Biochemist: How does a binder grip a surface where acidic side chains, which are costly to take out of water, sit among hydrophobic ones? That is the problem at this site on a DUF386 domain-containing protein from Cohnella.

The target sequence is: MMAGSLENWVKQGKTAPEGLRRAMEVLRETDFGSMPTGRLELDGDGMYAIVSESVTRSPEEALGEAHGVYADVHYVLKGTERMGFALRADGASVKQNLLETEDAVLYDKLEEESCLYLNQGMYAVFLPGEIHRPGMYLEAPAPLRKVVVKIHRDRLNS

The starting design, a 65-residue minibinder, is: DRKFDLRRRFLVTYGRIMKENGLASAATSDRIQRRAREFIRRHIDGPDEAMDAGFAEIIERAMAE

Modelled complex:
């Protein structure tokens, strides 16, 4: 798990895997804020982006998730996202296993949950298996525009 | 990697045109991305300026359809 601002990436990303460095280059140079929502290919099945617009949800409604094949780079284009995550390996109880159909496991509740508040230009990276609970609001429901870059685990080996 | 570099150039061009002309529908976006992928495959060795012009034409034509 890694988090920061894109403007500071050069210092923070020096030792990152090649796939992650390439994802950050695309984020820095592509105006995803002006693009249609949906999937954009970046490098075949090895890397793609999902641009989304939504309304942030209450913490009581939001589900945790983890992925088996793809790492996530969450990047906020507009608004603020409250992001929950669990640092312990057994930090949540499985609600639904969708790995074979959606590359996702869903969780009702995260034990000892930590939080990030991601404003415009901030990112959080979750490797395969890392549990996160995205899309929540701080105080009240608000519009959120974000891009999630999906990086196949094979591109994380430098 | 030339293929990845051209994909990056496509995305820069796509974002610029969407900002100037308005957003494509999901169906139009799918057509644009398919045509751009094929264009890169066929013209991988083309000079950057020609590739940028080709991307712009693909995007604008698909939006006019």
């Amino acid at each position: 798990m890694m988090a920061g601002s894109l403007e500071n990436w050069v210092k923070q990303g020096k030792t990152a895997p090649e796939g992650l460095r390439r994802a950050m280059e695309v984020l820095r140079e592509t105006d995803f804020g002006s693009m249609p929502t949906g999937r954009l290919e970046l490098d075949g099945d090895g890397m793609y982006a999902i641009v989304s617009e939504s309304v942030t949800r209450s913490p009581e409604e939001a589900l945790g998730e983890a992925h088996g094949v793809y790492a996530d780079v969450h990047y906020v284009l507009k608004g603020t996202e409250r992001m929950g995550f669990a640092l312990r390996a057994d930090g949540a109880s499985v609600k639904q296993n969708l790995l074979e159909t959606e590359d996702a496991v869903l969780y009702d509740k995260l034990e000892e949950e930590s939080c990030l508040y991601l404003n415009q230009g901030m990112y959080a990276v979750f490797l395969p298996g890392e549990i996160h609970r995205p899309g929540m609001y701080l105080e009240a429901p608000a519009p959120l525009r974000k891009v999630v870059v999906k990086i196949h685990r094979d591109r994380l080996n430098s | 990697d030339r293929k990845f570099d051209l994909r990056r150039r496509f995305l820069v061009t796509y974002g610029r045109i969407m900002k100037e002309n308005g957003l494509a529908s999901a169906a139009t976006s799918d057509r644009i991305q398919r045509r751009a992928r094929e264009f890169i495959r066929r013209h991988i060795d083309g000079p950057d300026e020609a590739m940028d012009a080709g991307f712009a034409e693909i995007i604008e034509r698909a939006m006019a359809e």

Structural biologist: All the structures and binding effects we discuss are computed, not measured. The target offers helical R22, E25, V26 and E29, a loop bearing M35 and P36, and a strand from R39 to D43. The binder meets these mainly with its first helix, aided by its second helix and loop residues. Each trial mutates the best design so far, the incumbent, and is judged against it.

Biochemist: Is the starting binder improved by R37->L?

Structural biologist: It appears not; predicted binding worsens. R37, on the binder's second helix, forms a salt bridge with target E41. Leucine still lies against that glutamate but cannot balance its charge, which probably explains the loss. Arginine stays.

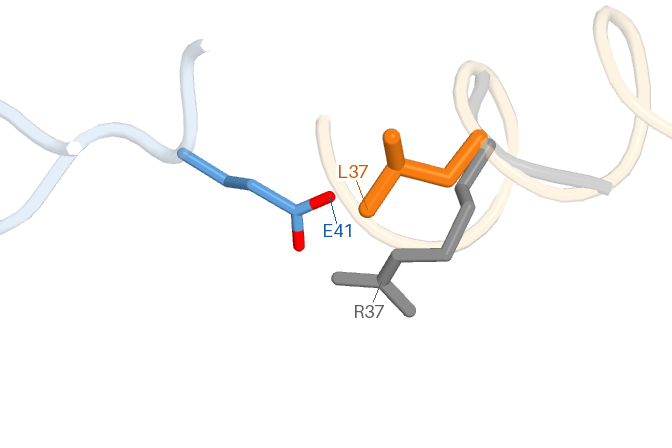
R37->L beside target E41, with the old side chain gray, the new one orange and target residues blue. Only one of the repeated predictions is pictured each time, with dashes for its possible hydrogen bonds; only those that persist from model to model count as bonds in the text.

Biochemist: Describe the predicted effect of Y14->S on binding.

Structural biologist: Decline. From the first helix, the binder's Y14 covers target M35, P36 and L40, whereas serine only grazes M35. Binder L11 also loses M35, although R8 and L23 gain contacts with target V26 and S34, respectively. A small polar residue seems to leave too much hydrophobic surface uncovered.

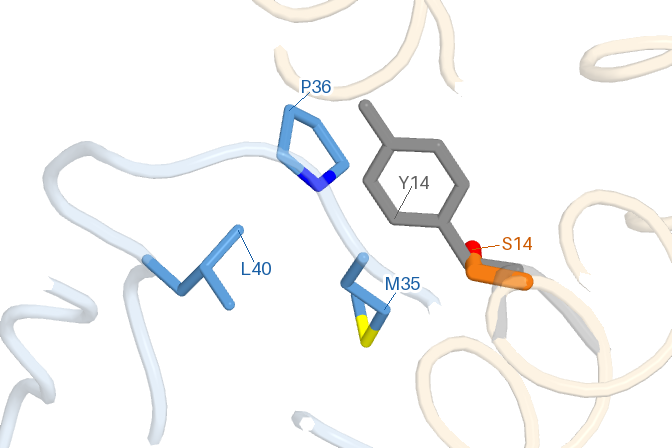
Y14->S with target M35, P36 and L40.

Biochemist: Does Y14->L make a stronger binder than the incumbent, or a weaker one?

Structural biologist: Neither; it is predicted to bind about equally. Of the tyrosine's partners, leucine keeps only target M35, while binder L23 picks up target S34. A sizeable nonpolar side chain can apparently stand in where serine cannot. The starting design remains the incumbent.

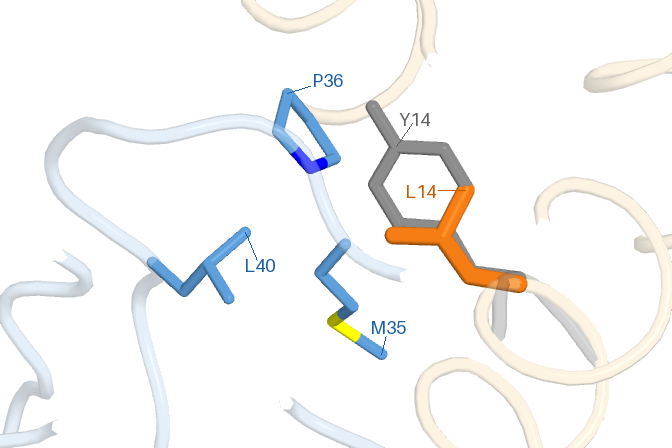
Y14->L with target M35, P36 and L40.

Biochemist: If R8->L goes into the binder, is the complex more or less stable?

Structural biologist: About equally stable, by prediction. R8, on the first helix, forms salt bridges with target E25 and E29. Leucine instead rests against both glutamates and V26, while binder F4 loses target D43 and Y14 loses target L40. Nonpolar contact may roughly repay the missing charge pairs. The mutation is not kept.

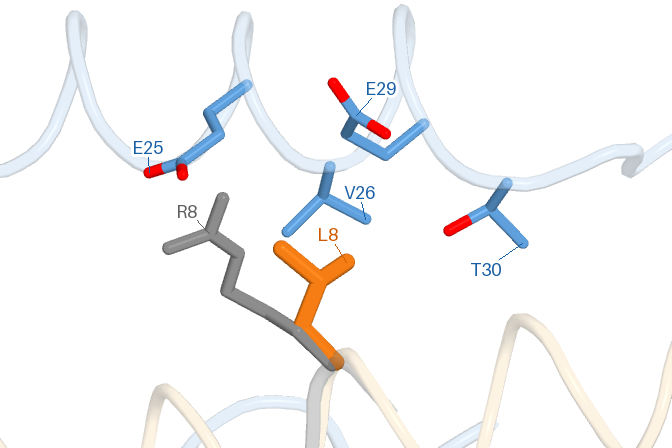
R8->L with target E25, V26, E29 and T30.

Biochemist: Is binding worse or better with L11->Y?

Structural biologist: Far worse, as modelled. L11, on the first helix, touches target M35. Tyrosine also reaches L40, E41 and L42 and hydrogen-bonds to the E41 backbone. Binder R7 gains a salt bridge to target E41 and R8 a contact with target V26, while Y14 loses target L40. The ring may crowd its neighbours, but the contacts alone do not explain so large a drop.

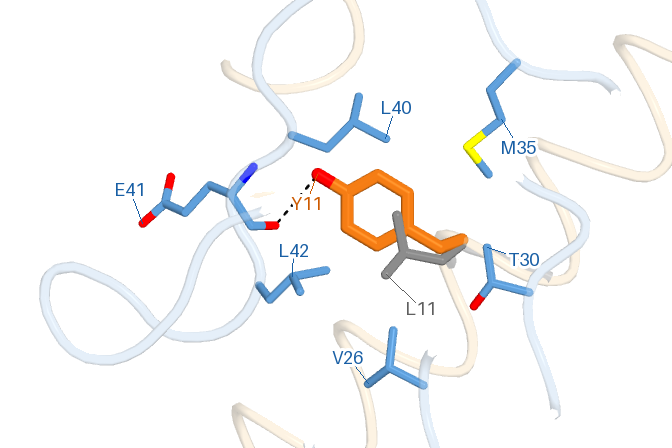
L11->Y with target residues including M35, L40, E41 and L42.

Biochemist: Does Y14->F improve the binder?

Structural biologist: It appears so; predicted binding is stronger. Phenylalanine keeps the ring against target M35, P36 and L40. Binder L23 gains target S34 and S29 gains target P36, though D1 comes near the like charge of target D43. I infer that this patch suits an aromatic ring better without a polar hydroxyl. This variant becomes the incumbent.

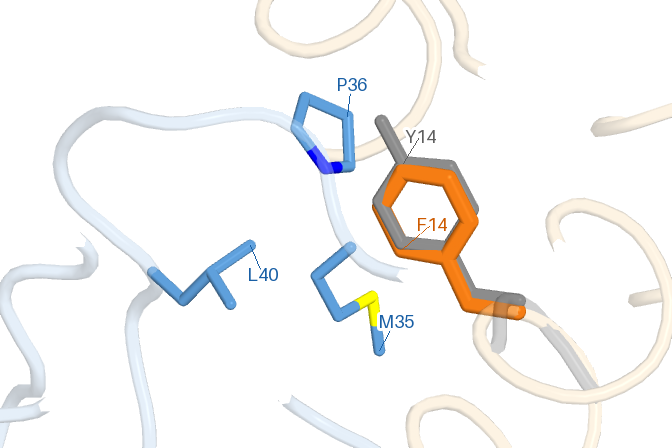
Y14->F with target M35, P36 and L40.

Biochemist: What is F4->V expected to do to binding?

Structural biologist: Decline, and steeply. In the incumbent, F4 on the first helix spans target R22, V26, L42 and D43; valine reaches only D43. Binder R8 also loses its salt bridge to target E25, and F14 its contact with target L40. The unfavourable approach of D1 to target D43 disappears, but valine is probably too short to link the target's helix and strand.

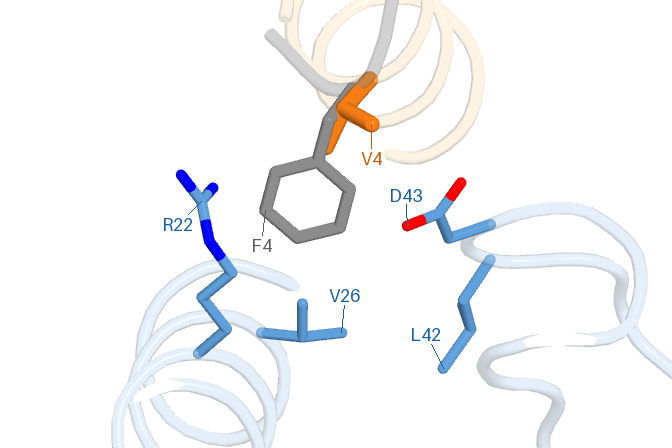
F4->V with target R22, V26, L42 and D43.

Biochemist: Which describes A24->P, a stronger binder or a weaker one?

Structural biologist: A much weaker one, in the prediction. A24, in a binder loop, only brushes target P36. Proline sits more firmly against it, and binder R8 adds contact with target E25. However, binder F14, M18 and L23 lose target L40, P36 and S34, respectively. Proline's constrained backbone may reshape the loop and unsettle the surrounding residues.

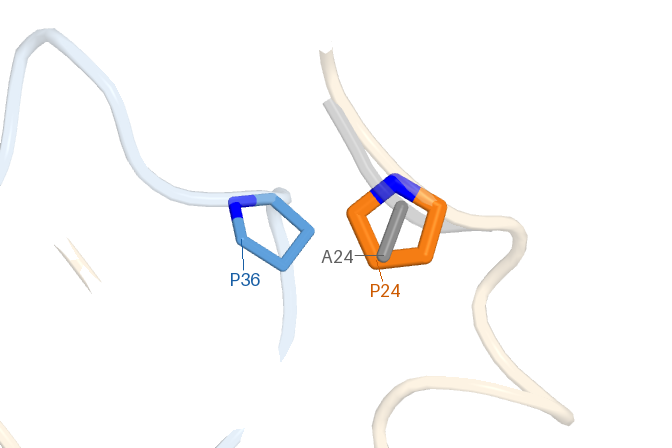
A24->P with target P36.

Biochemist: Would G15->R leave the complex more or less stable?

Structural biologist: Much less stable, as computed. G15, on the first helix, scarcely meets target D31, S34 and M35. Arginine presses against them and binder K19 gains target S34, but binder V12, F14 and L23 lose target E29, L40 and S34, respectively. Despite the nearby acid, the gap may be too narrow for so long a side chain.

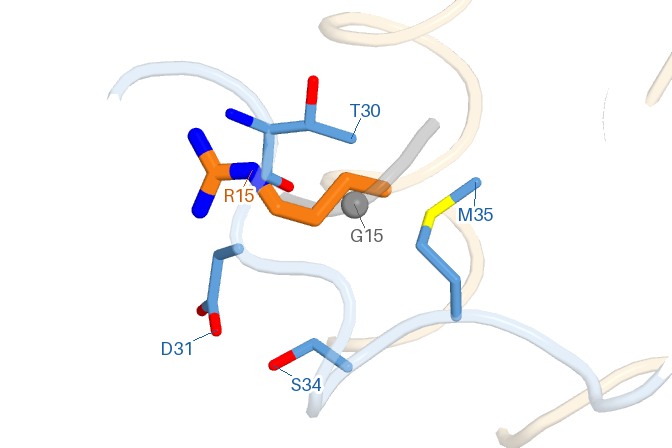
G15->R with target T30, D31, S34 and M35.

Biochemist: And is binding worse or better with S29->Q?

Structural biologist: Predicted binding is far worse. S29, on the second helix, lies against target P36. Glutamine keeps that contact and adds a hydrogen bond to the backbone of target R39. These contacts do not account for the result.

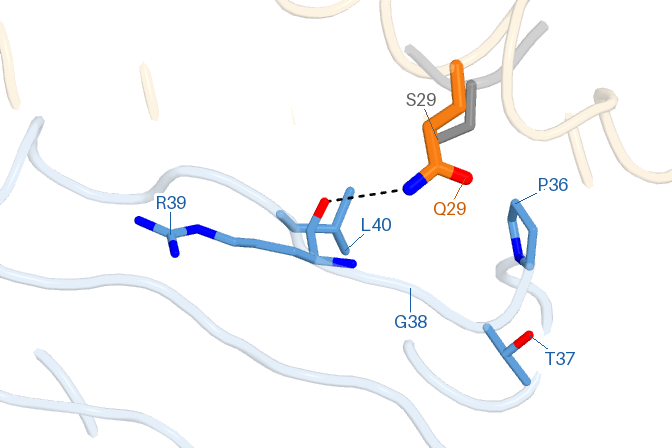
S29->Q with target P36, T37, G38, R39 and L40.

Biochemist: Is the incumbent improved by Q33->K?

Structural biologist: It appears not; modelled binding falls sharply. From the second helix, Q33 hydrogen-bonds to the backbone of target R39 and E41 and leans on L40. Lysine keeps R39 and L40 but loses the E41 bond. Binder R7 loses its own bond to that backbone, and L11 replaces F14 against target L40. An amide both donates and accepts hydrogen bonds, so it probably suits this strand better than lysine, which only donates.

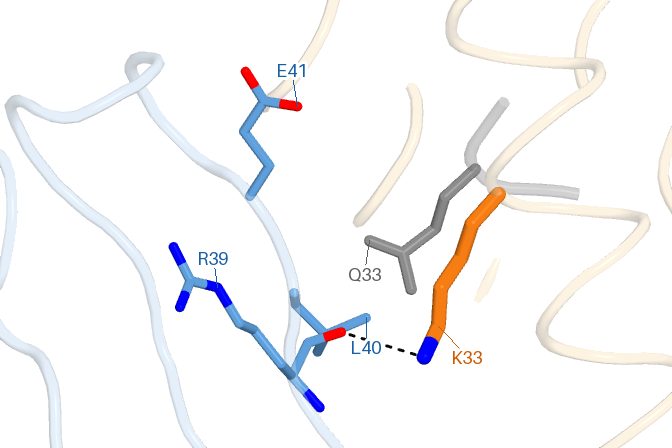
Q33->K with target R39, L40 and E41.

Biochemist: Give me a verdict on the predicted consequence of R8->D.

Structural biologist: Decline, a large one. The incumbent's R8 pairs with target E25 and E29, but the variant cannot be placed reliably on the target, so its contacts are unknown. Since leucine is tolerated here in the starting design, repulsion between aspartate and those glutamates is a likelier cause than the missing salt bridges alone.

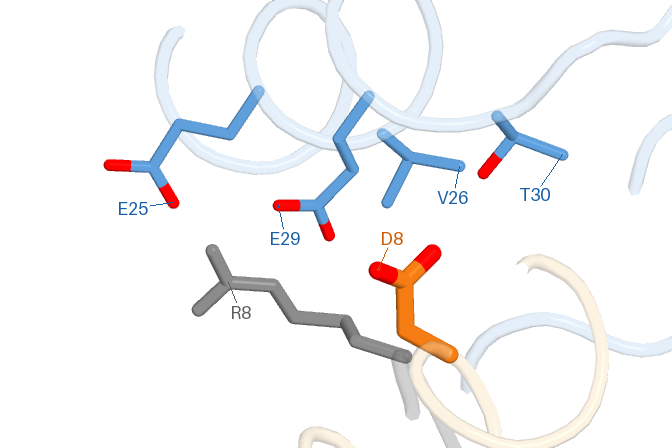
R8->D, laid onto the earlier design's pose, with target E25, V26, E29 and T30.

Biochemist: With F14 now in the binder, does L11->Y make it stronger or weaker?

Structural biologist: Much weaker again, by prediction. Here L11 only skims target V26, T30, M35, E41 and L42. Tyrosine contacts M35, L40, E41 and L42 and bonds to the E41 backbone, while binder R7 loses its bond there and F14 loses target L40. In both backgrounds, the larger ring seems to gain contacts at its neighbours' expense.

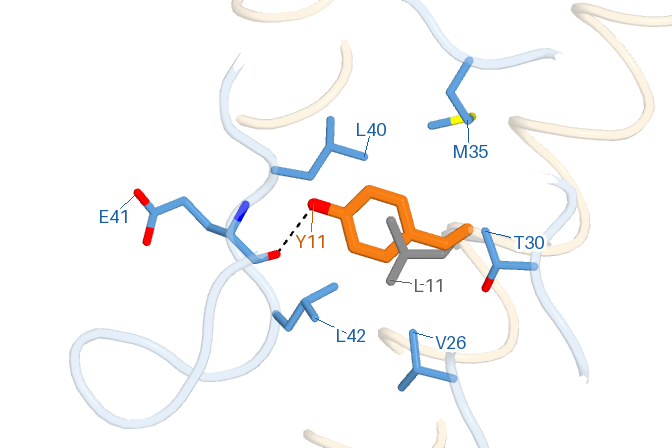
L11->Y with target V26, T30, M35, L40, E41 and L42.

Biochemist: With A24->L, would the complex be more or less stable?

Structural biologist: Its computed stability is about the same. Like alanine, leucine hardly reaches target P36. Neighbouring binder L23 loses target S34, M35 and P36 without evident cost, suggesting that those contacts are dispensable and that proline's problem here is backbone geometry more than size. Alanine stays.

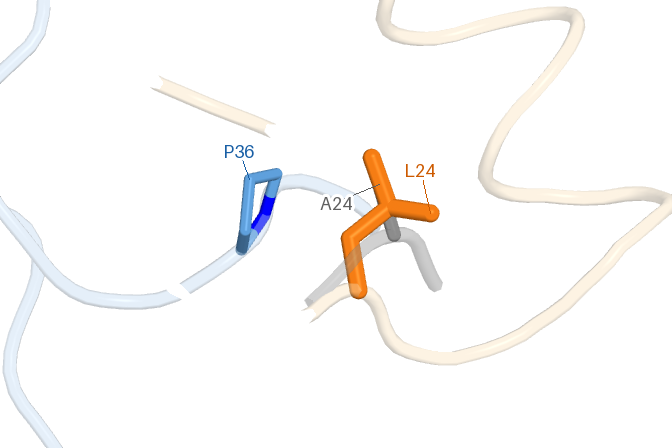
A24->L with target P36.

Biochemist: Does G15->A make binding worse or better?

Structural biologist: Better, according to the prediction. The added methyl settles against target D31 and M35, which glycine hardly reaches. Binder L23 loses target S34, and D1 no longer sits close to the like charge of target D43. Alanine plausibly fills a gap too small for arginine, and it may also steady the helix. It joins F14 in the new incumbent.

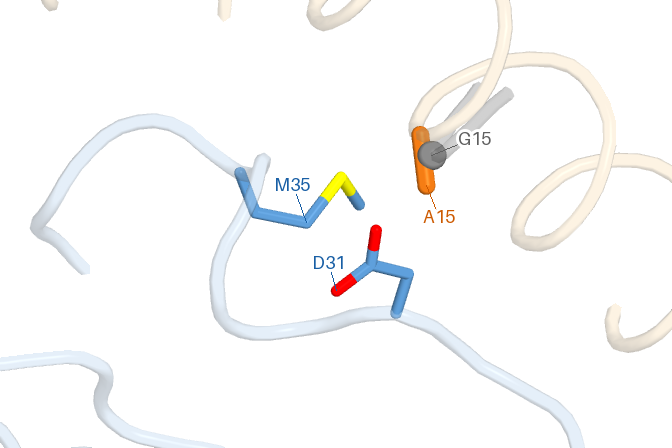
G15->A with target D31 and M35.

Biochemist: Is that binder improved by M18->Q?

Structural biologist: It appears not; binding is expected to weaken. M18, on the first helix, rests on target P36, and so does glutamine, but binder D1 loses its salt bridge with target R22. That loss may contribute, as may setting a polar amide against proline's nonpolar ring. Methionine stays.

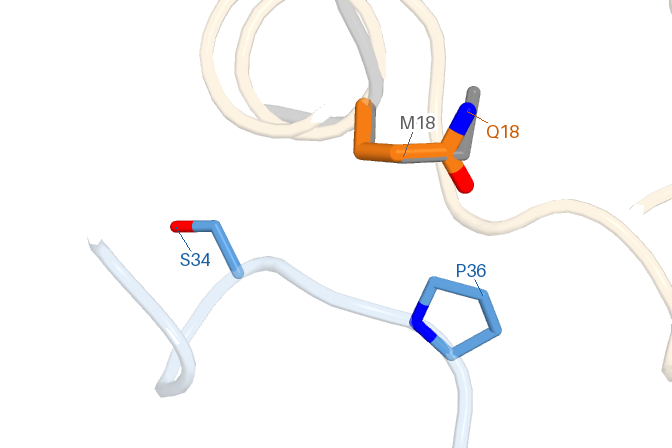
M18->Q with target S34 and P36.

Biochemist: Which design comes out best overall?

Structural biologist: The one carrying Y14->F + G15->A. It is predicted to bind far better than the start, and its interface is modelled with confidence.

Its sequence is: DRKFDLRRRFLVTFARIMKENGLASAATSDRIQRRAREFIRRHIDGPDEAMDAGFAEIIERAMAE

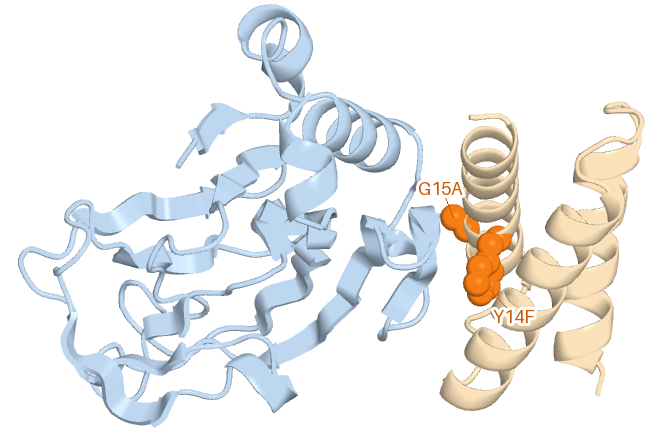
The whole final complex, with the target pale blue, the binder pale orange and the side chains of Y14->F + G15->A as orange spheres.

Biochemist: So what does this target want from a binder?

Structural biologist: The predictions favor phenylalanine at binder position 4, across target R22, V26, L42 and D43, and at 14, over target M35 and P36. Near that target loop they prefer a small alanine at 15 and a nonpolar methionine at 18. Along the target strand, the binder's Q33 amide and R7 supply backbone hydrogen bonds, and a positive R37 pairs with target E41. Binder position 8, facing target E25 and E29, appears to accept arginine or leucine.

They disfavor an acid at binder position 8, valine at 4, serine at 14, proline at 24 and lysine at 33. They also weigh against the larger side chains tried at 11, 15 and 29, each of which adds contacts of its own yet greatly weakens predicted binding.